Side-chain replacements in a minibinder against Striga asiatica 50S ribosomal protein L5

Target sequence: MARRIIRGLQPEYDPLLEPTLFTIEFLHGGLMLHIPVKDYRGGYLDYFDGVDGEMFGLIELKDFIEQLGYNSDHVNAWHVHGISLQDGSHIIDSDQLAYKVMNLIPENRIVRIVLEHVHHGDNYSNLEPEL

Starting binder, 69 residues: MPSFDYLSDEFEDEEDREEIEELLDEALEIYRKAAAEYVRSGKSEEGYLKLSYVQKRANKIIYEKAKSL

Co-folded model of the target and the binder:
Amino acid sequence: MARRIIRGLQPEYDPLLEPTLFTIEFLHGGLMLHIPVKDYRGGYLDYFDGVDGEMFGLIELKDFIEQLGYNSDHVNAWHVHGISLQDGSHIIDSDQLAYKVMNLIPENRIVRIVLEHVHHGDNYSNLEPEL
Amino acid sequence: MPSFDYLSDEFEDEEDREEIEELLDEALEIYRKAAAEYVRSGKSEEGYLKLSYVQKRANKIIYEKAKSL
């Protein structure tokens, strides 16, 4: 399990010997929108290879986020398992939801996760304009 | 390849798409400045609150613009 150093070198996982291995593609450092539709602007891609779905949980996810240079307490992670952030995503905030990632590993073995900066408990309807 | 840029696809009128895209570019610039300040603060709680507020305000402004179109 390692953060990818060499861009463009994607590992191949043997479907018989390595059926639970996957790569996480993190999109991070950009602006996330929730309304009227979920969208993501800017940001950077980083990859973690050789992740084992049988050993992947919330602790492991937070460690990857810290390796990317974030405070994991200041970030929400979204698993994008569908067509897009709007049409097939959910927040990963528990071990049960992290475990569901293993059940949704696509054929190409790339699991997409988007990182969002939010303060816990904030309410969008009460923000005063400042921009 | 992530395909997360769907907001502008909600608009058929090209001028409406351009308005939304311009606003998104402005919001992204403001967000990036707040993110740089957050990092410079040593990822402080105060810097995090400001960054989170900028993101939430951008959501509100873009939503109100989208609703008006």

In the starting model, binder helices 2 and 3 lay against target strand residues L31–L33 and H117 and the adjoining loops, while the binder's N-terminal segment reached target P36–R41. All structures and binding effects here were computed and still await experimental testing. Each candidate was compared with the parent sequence, the best design up to that point.

1. Relative to the parent sequence, the F4E/Y63A candidate was predicted to bind better. Binder F4, in the N-terminal loop, had packed against target L27, Y40, V80 and neighbors, whereas E4 made no stable contact. In helix 3, A63 kept target I35 but released P36. The pose shifted, and binder Y48 gained hydrogen bonds to target H74 and H117, which may have offset the lost packing. Both replacements were carried forward.

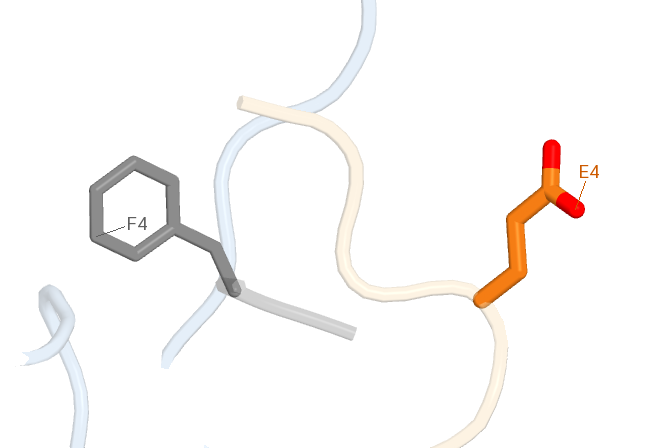
F4E, with the old binder overlaid on the new pose, the old side chain gray and the new orange; target residues, blue in other close-ups, are too distant to be drawn. Each close-up shows one of several predicted models, with close polar atoms joined by dashes; a bond that most other predictions lack is treated as absent in the text.

2. S3T with N59R lowered predicted binding sharply. In helix 3, binder N59 had hydrogen-bonded to the backbone of target M32 and H34. R59 kept the M32 bond and formed a salt bridge with target E116, but lost H34 as the pose shifted, suggesting that a compact amide fitted better. Loop residue T3 also lost serine's bond to target D39.

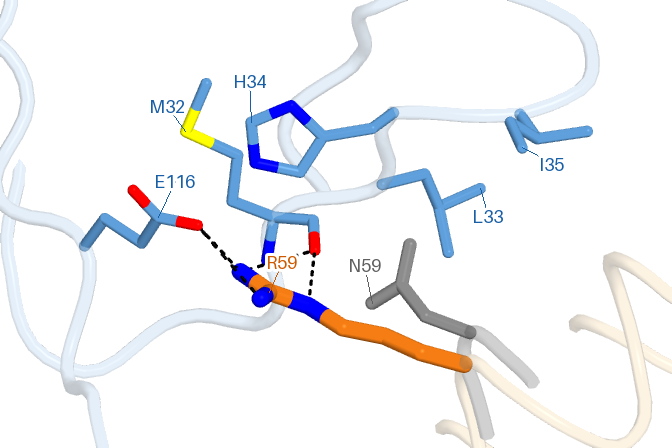
N59R with target M32, L33, H34, I35 and E116.

3. With S52L and A63I, both in helix 3, the binder was expected to bind far less tightly. Binder S52 had sat against target V118 and H119, bonding to the H119 backbone, and A63 against target I35. No reliable pose emerged, so crowding by the larger side chains remained only a possibility.

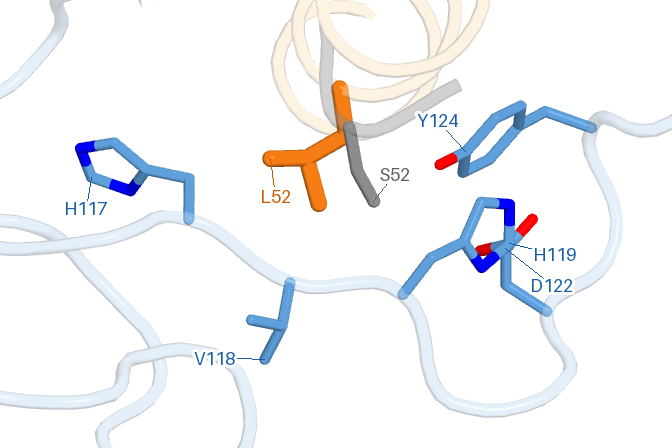
S52L with target H117, V118, H119, D122 and Y124.

4. E45D and A58G were flagged for a large predicted affinity loss. These helix 3 positions had only grazed the target, E45 at H119 and A58 at L31 and L131, and the candidate could not be placed confidently. Aspartate and glycine both favor helices less than the residues they replaced, which may have mattered.

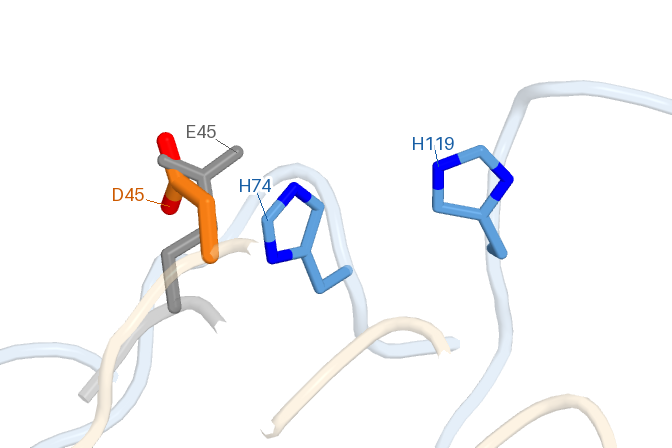
E45D with target H74 and H119.

5. The K43Q/Q55K candidate was predicted to bind much worse than the parent sequence. Binder loop residue K43 had bonded to the backbone of target L68, and helix 3 residue Q55 to that of target M32 and H117. Without a dependable pose, the loss could not be traced to either replacement.

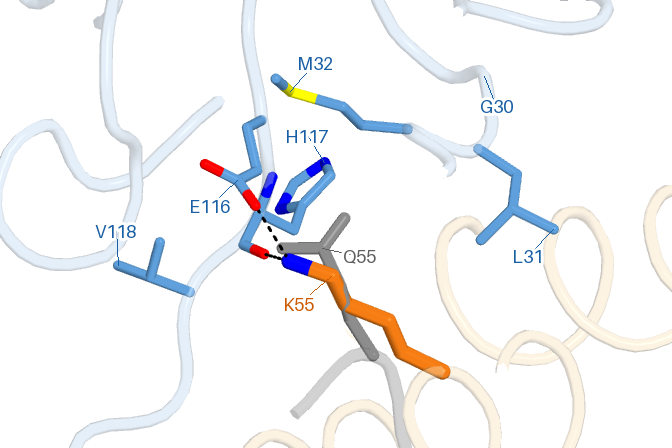
Q55K with target G30, L31, M32, E116, H117 and V118.

6. P2L with A35H raised predicted binding. Neither position had held a stable contact. L2, in the N-terminal loop, now packed against target R112, and H35, in helix 2, against target G29 and Y44. The larger side chains plausibly covered unused surface, and both were carried forward.

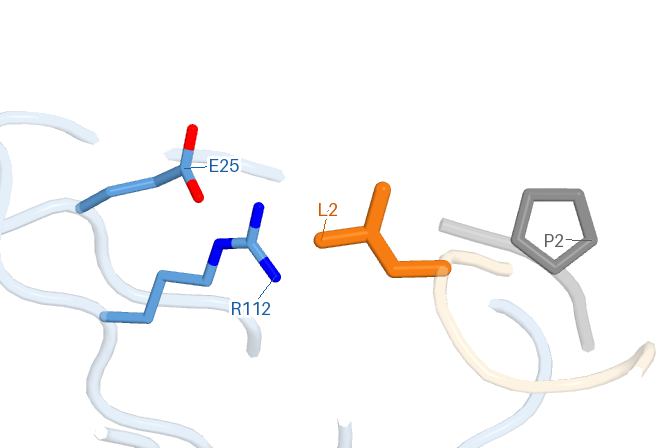
P2L with target E25 and R112.

7. With L7P and A66K, binding was expected to be much weaker. Binder L7 in helix 1 and A66 in helix 3 had both packed against target P36. P7 lost that contact and K66 barely kept it, while binder F11 also withdrew. The target's proline ring appeared to favor nonpolar cover, and a proline in helix 1 may have distorted the binder.

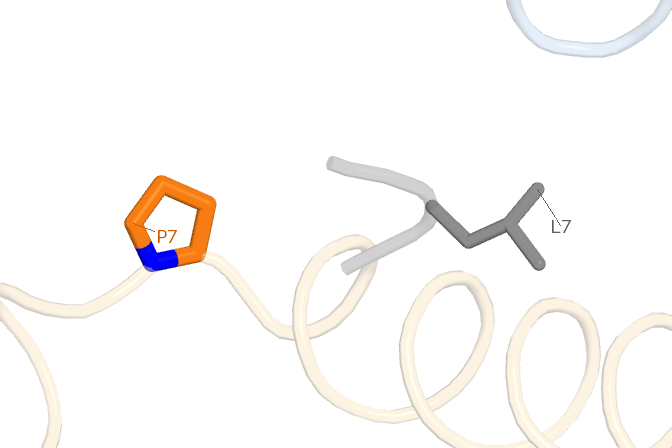
L7P, with the old binder overlaid on the new pose and no target residue near enough to draw.

8. L49F and A63N, both in helix 3, were flagged for a predicted affinity loss. Binder L49 had touched target H119 and D122; F49 kept H119 and exchanged D122 for N123, Y124 and L127. N63 still met target I35, although with a polar group. The broader packing did not explain the decline.

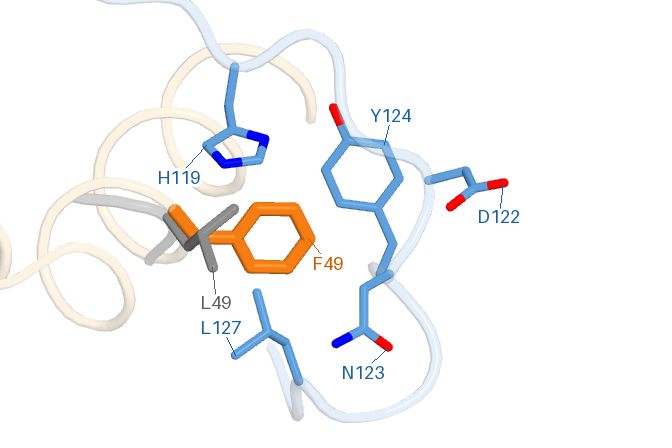
L49F with target H119, D122, N123, Y124 and L127.

9. Compared with the parent sequence, K43E/L49Y was predicted to bind far worse. Binder E43 packed against target G69, which lysine had only brushed, and Y49 traded target D122 for Y124. Binder Y48 lost its bond to target H117. A ring at position 49 had again accompanied a loss, although the charge reversal could also have been responsible.

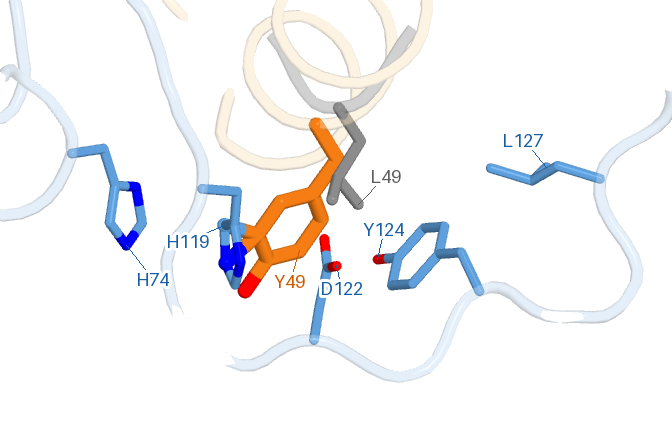
L49Y with target H74, H119, D122, Y124 and L127.

10. Y31H with Q55Y drove predicted binding steeply down. In helix 2, H31 retained packing on target G30 and L31 but lost tyrosine's bond to the G30 backbone. Y55 packed more widely and bonded to target E116, but gave up the backbone bonds to target M32 and H117. The added packing seemed a poor substitute for those bonds.

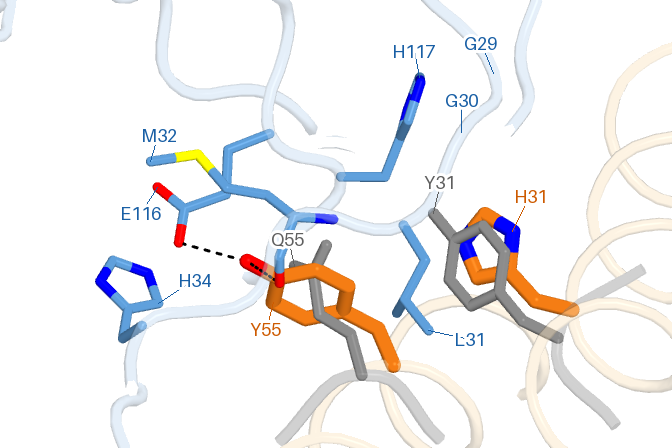
Q55Y and Y31H with target G29, G30, L31, M32, H34, E116 and H117.

11. With K50I and N59D in helix 3, the binder was expected to hold far less tightly. I50 lost lysine's marginal contact with target Y124. D59 kept the bond to the backbone of target H34 but lost M32, the reverse of R59. Asparagine both donates and accepts hydrogen bonds, which probably let it serve both partners.

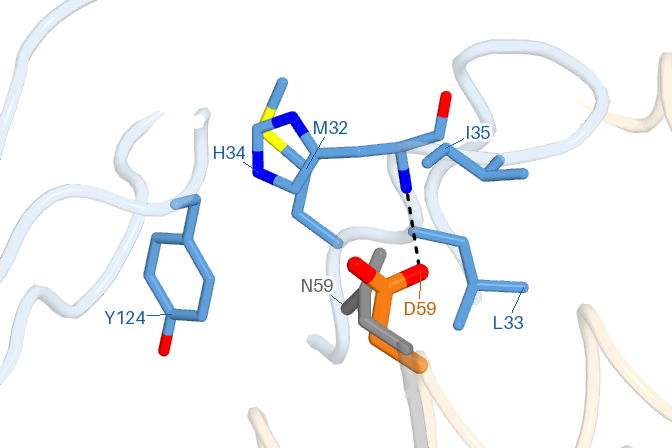
N59D with target M32, L33, H34, I35 and Y124.

12. L7V and L28F were flagged for a large drop in predicted affinity. Binder V7 kept target P36 and added L33 and D39, while F28, in helix 2, kept target R41 and added G42. Binder I62 lost its packing on target L33, but the contacts offered no clear account of so large a decline.

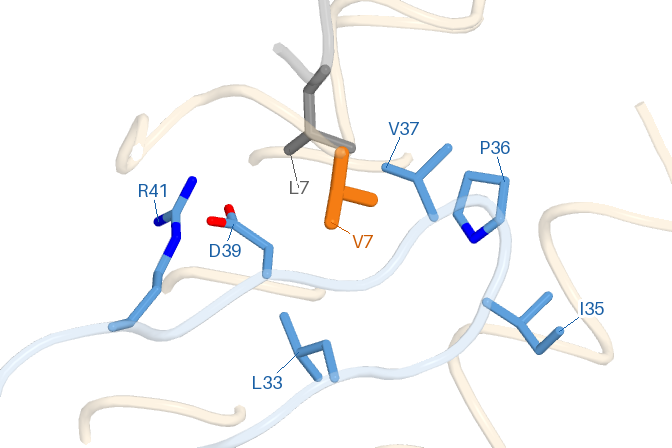
L7V with target L33, I35, P36, V37, D39 and R41.

13. Against the parent sequence, D25N/L28Q was predicted to bind worse. In helix 2, N25 grazed target R41, where aspartate had made no stable contact, and Q28 packed on R41 as leucine had. Binder L7 lost target P36. Removing an acid and a nonpolar group near the arginine may have been unfavorable.

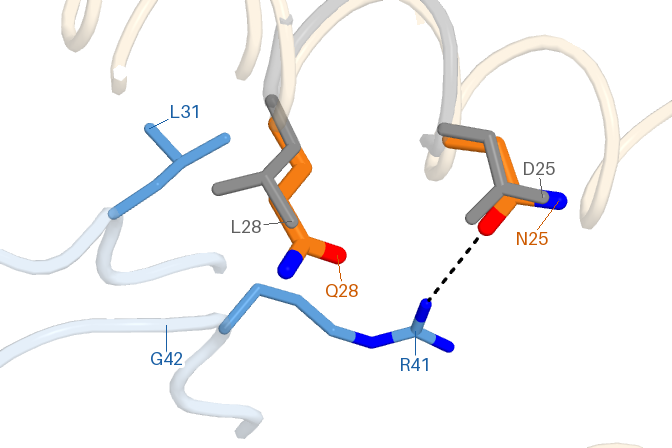
L28Q and D25N with target L31, R41 and G42.

14. Y6D with Y48G left predicted binding about level. In helix 1, D6 hydrogen-bonded to target S84, where tyrosine had packed. In helix 3, G48 gave up the ring's contacts with target Y70 and H74 but bonded to target H117 through its own backbone. Binder Y38 and L51 gained packing on H117, perhaps compensating. The parent sequence was retained.

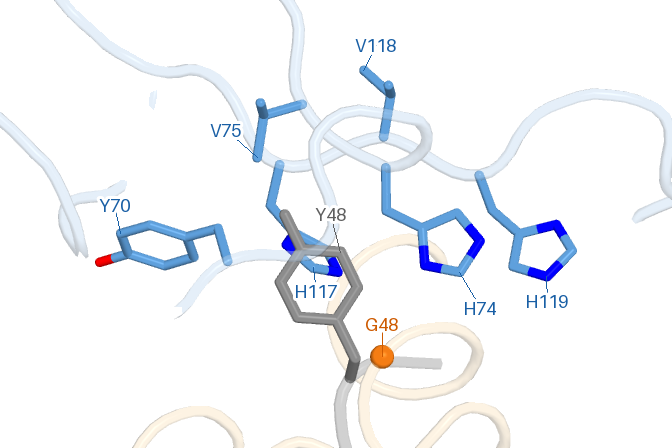
Y48G with target Y70, H74, V75, H117, V118 and H119.

15. With Y6G and Y48L, the binder was expected to bind more tightly. G6 left target S84 and only brushed D39 and R41. L48 lost tyrosine's hydrogen bonds but packed against target H74, V118 and H119, suggesting that a medium-sized nonpolar group sufficed. Binder L7 gained a backbone bond to target D39, and binder H35 a bond to target H117. Both replacements were carried forward.

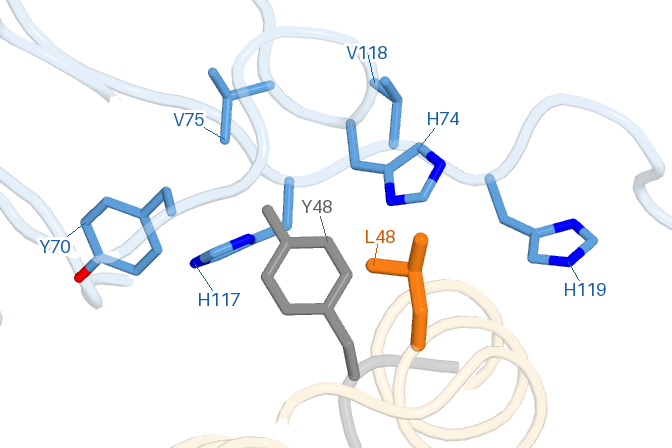
Y48L with target Y70, H74, V75, H117, V118 and H119.

16. Y31K and E45R were flagged for a major predicted affinity loss. Binder Y31 had covered target G30 and L31 and bonded to the G30 backbone, whereas E45 had only grazed target H119. No trustworthy pose was obtained. Removing the tyrosine was a plausible cause, as in candidate 10, though neither candidate isolated it.

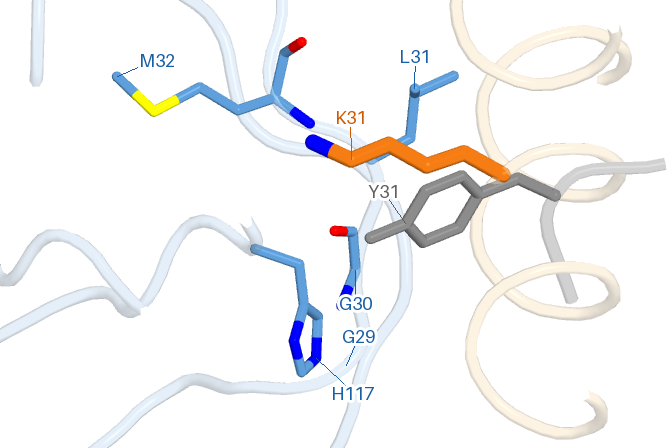
Y31K, overlaid on the earlier design's pose, with target G29, G30, L31, M32 and H117.

17. The L7I/Q55K candidate was predicted to bind about as well as the parent sequence. Binder I7 kept target P36 and the backbone bond to D39. K55 kept target L31 and the H117 backbone bond, exchanging the M32 bond for a salt bridge with target E116. Lysine was thus tolerated here, which pointed to K43Q or the different background in candidate 5. Neither replacement was adopted.

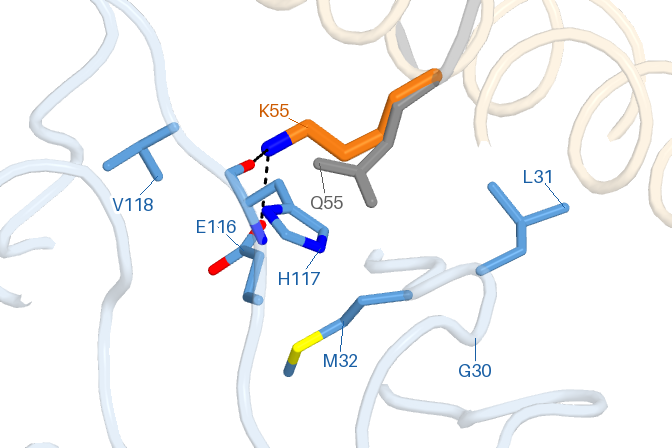
Q55K with target G30, L31, M32, E116, H117 and V118.

Candidate 15 was the best overall, carrying P2L, F4E, Y6G, A35H, Y48L and Y63A. It had a confidently modelled interface and was predicted to bind far better than the starting binder.

Final sequence: MLSEDGLSDEFEDEEDREEIEELLDEALEIYRKAHAEYVRSGKSEEGLLKLSYVQKRANKIIAEKAKSL

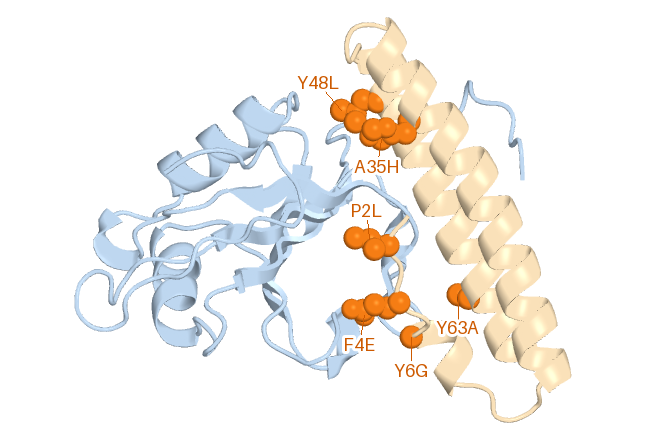
The final complex, with the target pale blue, the binder pale orange and side chains that differ from the start as orange spheres.

Because replacements came in pairs, preferences at single positions remained inferences. The predictions favored hydrogen bonds to the target's exposed backbone: binder Y31 to G30, asparagine at 59 to M32 and H34, and glutamine at 55 to M32 and H117, with lysine a tolerated alternative at 55. Around these, they favored histidine at binder 35 beside target H117, leucine at 48 and 49 against target H119, and small residues at 52, 63 and 66. Target P36 was well served by leucine or isoleucine at binder 7, and target R41 by binder L28 and a salt bridge from binder E21. Aromatic rings at 4, 6, 48 and 63 appeared dispensable.

The predictions disfavored candidates with rings at binder 49 or 55, a charge at 59, proline at 7, glycine at 58, or replacement of Y31 or K43. Wider packing alone did not ensure better predicted binding, and every candidate that replaced Y31 or N59, two of the links to the target backbone, fared much worse.